Mutations in an antibody Fv designed against a plasmid stabilization protein

The target was a plasmid stabilization protein from the Parcubacteria group.

Target sequence: MNVQYREKALAQLLKLSLTERKRILDKIDFFAEQEQPLDFAKRLTGHESYRFRIGNYRAIFDIEEGEIVVLLVVKREGAYRNL

Starting Fv, numbered sequentially along each chain: VH: QVQLVQSGAEVKKPGSSVKVSCKASGYDFNDLFNHWVRQAPGQGLEWIGYIRNLFKLMEYNQKFKDKATITADESTNTAYMELSSLRSEDTAVYYCARLQGYRDYWGQGTLVTVSS VL: DIQMTQSPSTLSASVGDRVTITCSASSSSMWKHWYQQKPGKAPKLLIYTFGKKSSGVPARFSGSGSGTEFTLTISSLQPDDFATYYCHQYSFFPLTFGQGTKVEVK

In silico complex, binder last:
Amino acid sequence: MNVQYREKALAQLLKLSLTERKRILDKIDFFAEQEQPLDFAKRLTGHESYRFRIGNYRAIFDIEEGEIVVLLVVKREGAYRNL
Amino acid sequence: QVQLVQSGAEVKKPGSSVKVSCKASGYDFNDLFNHWVRQAPGQGLEWIGYIRNLFKLMEYNQKFKDKATITADESTNTAYMELSSLRSEDTAVYYCARLQGYRDYWGQGTLVTVSS
Amino acid sequence: DIQMTQSPSTLSASVGDRVTITCSASSSSMWKHWYQQKPGKAPKLLIYTFGKKSSGVPARFSGSGSGTEFTLTISSLQPDDFATYYCHQYSFFPLTFGQGTKVEVK
Repeated sequence: MNVQYREKALAQLLKLSLTERKRILDKIDFFAEQEQPLDFAKRLTGHESYRFRIGNYRAIFDIEEGEIVVLLVVKREGAYRNL
Repeated sequence: QVQLVQSGAEVKKPGSSVKVSCKASGYDFNDLFNHWVRQAPGQGLEWIGYIRNLFKLMEYNQKFKDKATITADESTNTAYMELSSLRSEDTAVYYCARLQGYRDYWGQGTLVTVSS
Repeated sequence: DIQMTQSPSTLSASVGDRVTITCSASSSSMWKHWYQQKPGKAPKLLIYTFGKKSSGVPARFSGSGSGTEFTLTISSLQPDDFATYYCHQYSFFPLTFGQGTKVEVK
């Protein structure tokens, strides 16, 4: 599956250390290239969005036209604050 | 399907420079992502560095930081590596690659020969 | 820098042999991989994350290990398997490869 990043998710990634940024992007790429990427995701309760779990981080995303659209990348304690 | 196509072989004199190109196709290249790896004749693989330009990620192997300059042009989905101040020990095959840890894409390699 | 040390450097084997190549890393991490390379060709990813097979890799190839010690095994060597094999770590910069193991016809 192709992956797109919304401006907010991009800004959040750019604030992370280079090591963490690389690690998160590597994991998202791994999930997106699986035959069934959603097997690695959970649907958010009361939402149409999904999340990938990446260590202490969550990547919140939607599926739009067969593509993964990453909306947010946040630490797990703050993952639902902006929804 | 992702394909990485590199520029052709180069024969260079000592002290000159060379710029190797790597054009990517078949993937969403708003996220241009290239590693560079070299292999001297009869030798193993050495990682040179990488660029992932959308995310401001760039890193060089310390051994090559004064030899290689990695750049990207997202408008043409092309990454570049320039080698400066060429010496005979820079003779090698240079690969571009998209290394994703579980699935990799490799260019065909570019032979750079440095001889007088 | 994470040092990757392969053993042996060269291995002479016959078709049908069980082949084992060992890699020792100076640091523990999850992203340990095996590559195959034939002359004049780019490296090909065989095994990622110690033991997971890349797409299209034959069943005779397997990886095992954890932490700093890991292995590549070919259960019954085939003619197509005479090549050079590299271990690799993708976790920390600089990315590093083992020195290679050439598997050649006995």

All structures and effects reported here are model predictions, and none was verified by measurement.

The first candidate combined heavy-chain Q100->F + light-chain Y90->R. Q100 had grazed target D29, and Y90 had grazed target K22 and D26. Predicted binding seemed weaker than for the starting design, which remained the reference. The model could not place the candidate reliably, and the mutations' effects could not be separated.

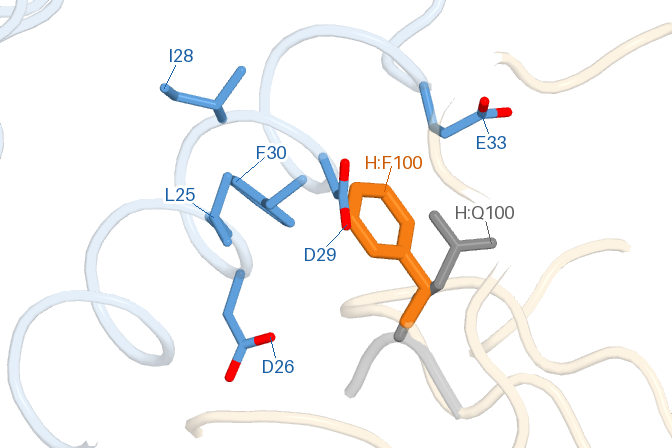
Heavy-chain Q100->F near target D29, F30 and E33, overlaid on the earlier pose, with the old side chain gray, the new one orange and target residues blue. The close-ups each come from a single predicted structure, whose polar contacts are dashed; the text goes by what most predictions agree on, which may be fewer bonds.

Heavy-chain K56->L replaced a CDR-H2 lysine lying against target L14. With the reference as the baseline, it lowered predicted affinity. No dependable pose emerged to explain why leucine did poorly beside a hydrophobic neighbor.

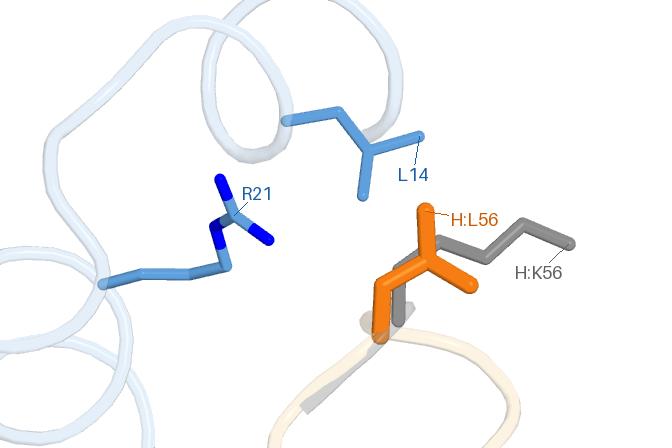
Heavy-chain K56->L with target L14 and R21.

Heavy-chain F33->K + light-chain Y90->R altered two marginal contacts, F33 with target D29 and Y90 with target K22 and D26. Predicted affinity improved, and this candidate became the reference. K33 formed a salt bridge with D29, while R90 made no lasting contact. The pose shifted: heavy-chain N30 and D31 engaged target Y5, and heavy-chain E59 paired with target K22. Heavy-chain K56 left target L14, and heavy-chain Y102 left D29. Charge pairing plausibly helped, but neither mutation was tried alone.

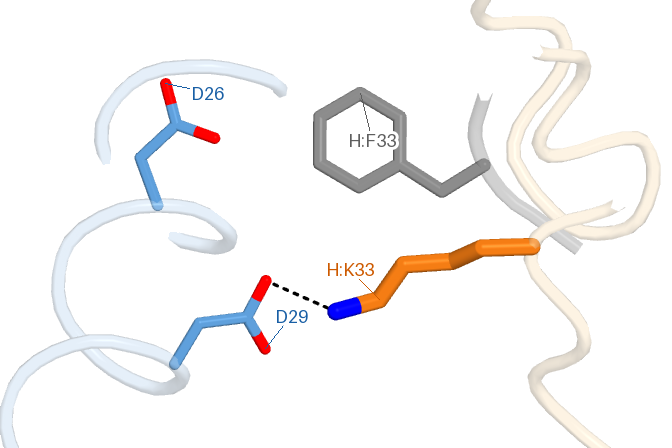
Heavy-chain F33->K with target D26 and D29.

Heavy-chain Y102->W enlarged a CDR-H3 residue that now rested on target M1. Affinity was predicted to be essentially unchanged, and the reference was retained. Tryptophan only brushed target M1 and N2, and heavy-chain E59 lost its salt bridge, so the larger ring apparently offered nothing at this terminus.

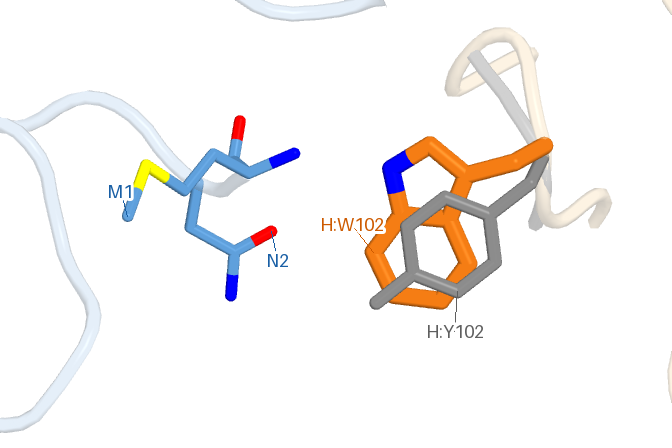
Heavy-chain Y102->W with target M1 and N2.

Heavy-chain L57->Y changed a CDR-H2 leucine that contacted target K22. If tested, it would be expected to fall far behind the reference. Tyrosine kept that contact and also reached target L18. The contacts did not explain the drop, although the ring may have been too bulky against this helix.

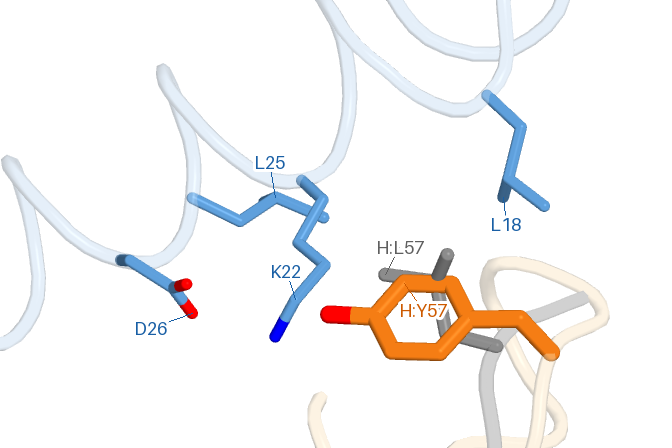
Heavy-chain L57->Y with target L18, K22 and L25.

Heavy-chain R52->L removed an arginine that lay along target L25 and formed a salt bridge with target D29. Modelled binding seemed far weaker than for the reference, and the pose was uncertain. Leucine could supply nonpolar surface, but probably could not substitute for the long, charged side chain.

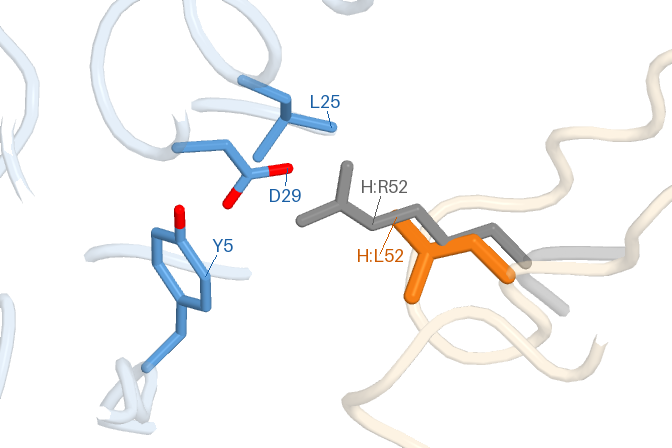
Heavy-chain R52->L with target Y5, L25 and D29.

Heavy-chain F55->P replaced a ring nestled among target Y5, L10, L13 and L25, at a position that also hydrogen-bonded through backbone to target R21. Against the reference, it sharply lowered computed affinity. No convincing pose was found. Proline probably filled too little of this hydrophobic patch and may have distorted CDR-H2.

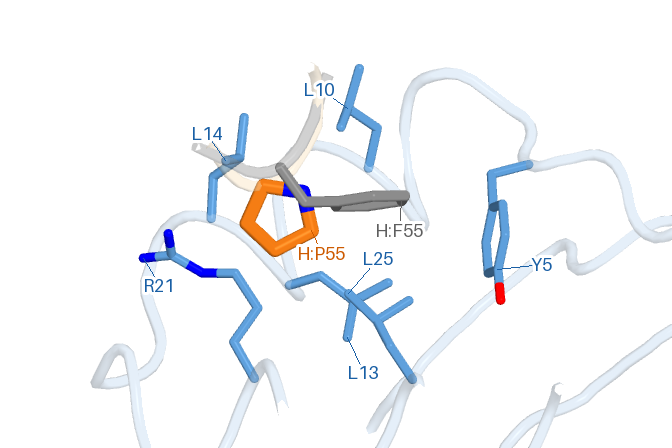
Heavy-chain F55->P with target Y5, L10, L13, R21 and L25.

Heavy-chain F29->K altered a CDR-H1 residue touching target N2. Predicted affinity worsened greatly, and the complex could not be modelled with confidence. A hydrophobic residue here commonly supports the antibody loop from within, so lysine may have disturbed its shape.

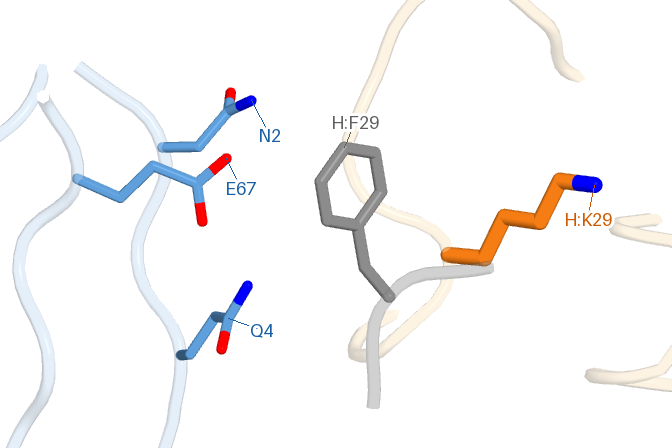
Heavy-chain F29->K with target N2 and Q4.

Light-chain W31->R changed a CDR-L1 tryptophan that had no persistent target contact. As a result, predicted affinity rose, and the mutation joined the reference. Arginine lay against target F30 and E33 and formed a salt bridge with the latter. Its reach and positive charge likely suited this acidic stretch of helix.

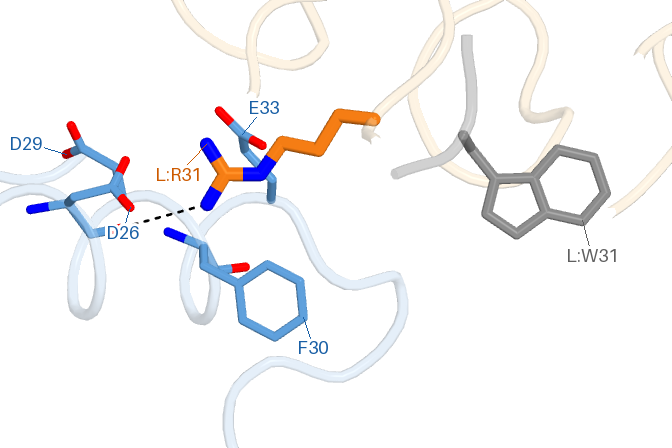
Light-chain W31->R with target D29, F30 and E33.

Heavy-chain R52->I again replaced the arginine contacting target L25 and D29. In a test, it would be expected to finish far behind the reference. As with leucine, no reliable pose resulted, suggesting that hydrophobic contact alone could not replace the salt bridge.

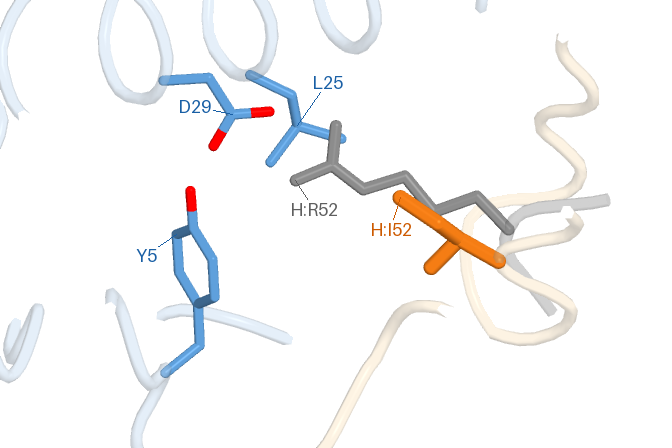
Heavy-chain R52->I with target Y5, L25 and D29.

Heavy-chain F55->M exchanged the ring seated among target Y5, L10, L13 and L25. Predicted binding seemed level with the reference, which was kept. Methionine preserved those contacts and the backbone hydrogen bond to target R21, while heavy-chain D31 no longer sat close to the similarly charged target D29. A long, flexible nonpolar side chain could apparently stand in for the ring.

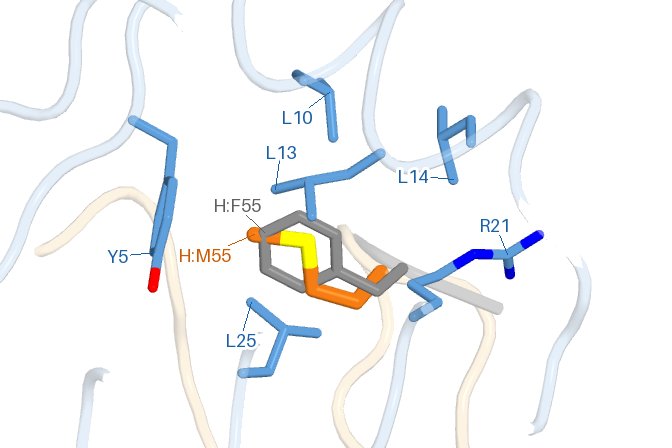
Heavy-chain F55->M with target Y5, L10, L13 and L25.

Heavy-chain L57->I changed the branching of a residue then touching target R21 and K22. Relative to the reference, it raised predicted affinity and was carried forward. Isoleucine contacted only K22, while heavy-chain F55 gained packing against R21. Given the tyrosine result, a compact side chain here may have let the loop settle more closely.

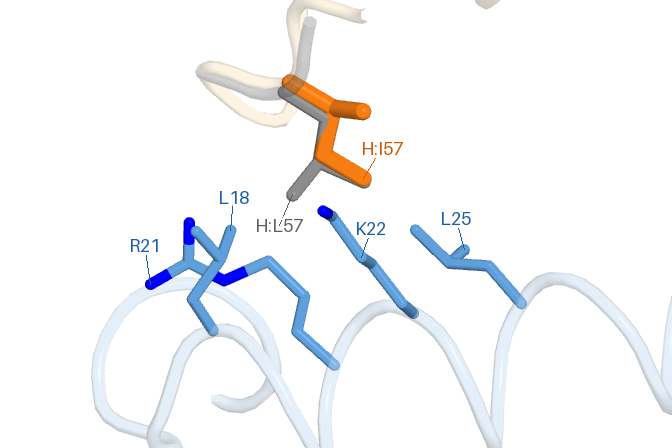
Heavy-chain L57->I with target R21 and K22.

Heavy-chain G101->N added a side chain where CDR-H3 skimmed target E33. Computed affinity worsened. Asparagine hydrogen-bonded to E33, but heavy-chain D31, F55 and Y102 lost packing against target Y5, R21 and M1, respectively. In this candidate, the new bond apparently did not repay those losses.

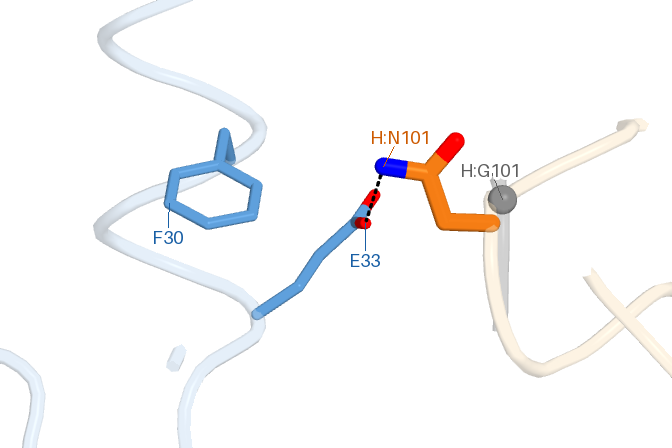
Heavy-chain G101->N with target F30 and E33.

Heavy-chain F55->L replaced the ring contacting target Y5, L10, L13, R21 and L25. Some predicted affinity was lost as a result. Leucine kept the backbone hydrogen bond but no longer packed against Y5 or R21. Heavy-chain K56 regained target L14, whereas heavy-chain L54 left L10 and heavy-chain Y102 lost a hydrogen bond to target N2. Unlike phenylalanine and methionine, leucine was probably too short to span the patch.

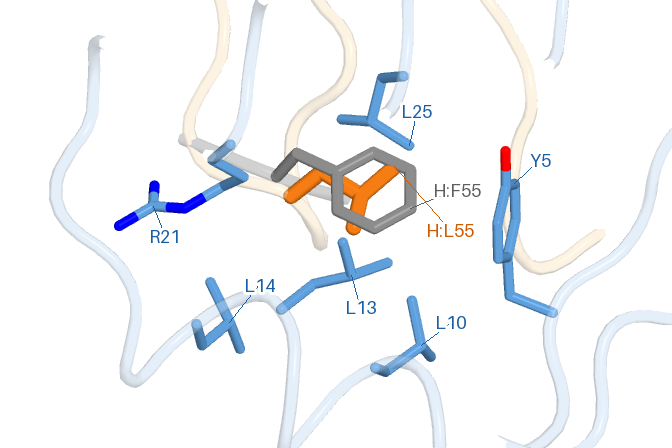
Heavy-chain F55->L with target Y5, L10, L13, R21 and L25.

Heavy-chain N30->D + G101->N changed an asparagine hydrogen-bonded to the target Y5 backbone and the glycine near target E33. If tested, the pair should come out about level with the reference, according to the model, and it was not adopted. D30 made no stable contact, N101 rested against E33, and heavy-chain F55 lost its packing on target R21. The contacts did not explain why the pair fared better than G101->N alone.

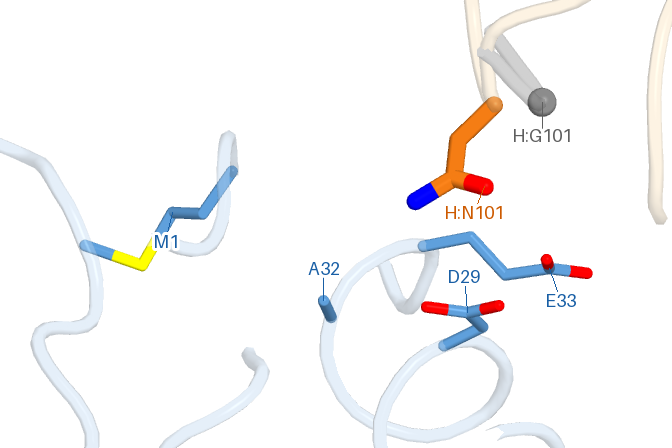
Heavy-chain G101->N with target D29 and E33.

The best design carried heavy-chain F33->K + L57->I and light-chain W31->R + Y90->R. It was predicted to bind far better than the starting Fv, with moderate confidence in its interface.

Final sequence: VH: QVQLVQSGAEVKKPGSSVKVSCKASGYDFNDLKNHWVRQAPGQGLEWIGYIRNLFKIMEYNQKFKDKATITADESTNTAYMELSSLRSEDTAVYYCARLQGYRDYWGQGTLVTVSS VL: DIQMTQSPSTLSASVGDRVTITCSASSSSMRKHWYQQKPGKAPKLLIYTFGKKSSGVPARFSGSGSGTEFTLTISSLQPDDFATYYCHQRSFFPLTFGQGTKVEVK

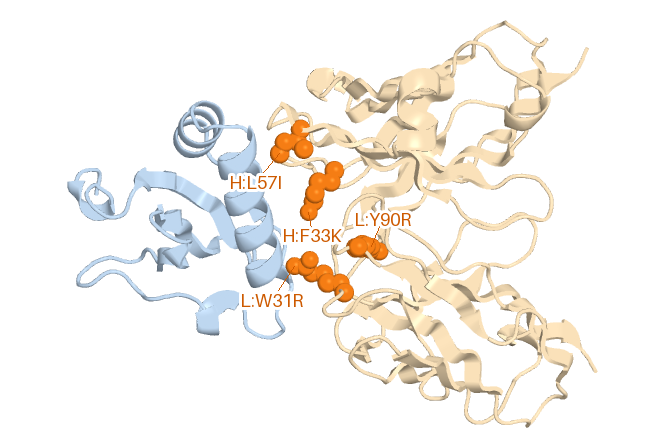
The final complex, with the target pale blue, the binder pale orange and the mutated side chains as orange spheres.

The predictions favored a hydrophobic anchor flanked by complementary charges. The target patch of Y5, L10, L13 and L25 preferred phenylalanine or methionine at heavy-chain 55, with heavy-chain L54 alongside. Target D29 was met by heavy-chain R52 and K33, target E33 by light-chain R31, and target E35 by light-chain K52. Beside target K22, the model favored isoleucine at heavy-chain 57, and heavy-chain E59 supplied the opposite charge. Heavy-chain N30, D31 and Y102 held the target's N-terminal segment.

In the heavy chain, the predictions argued most strongly against aliphatic replacements for R52, proline at 55, tyrosine at 57 and lysine at 29. Leucine at 55 or 56 and asparagine alone at 101 were also disfavored.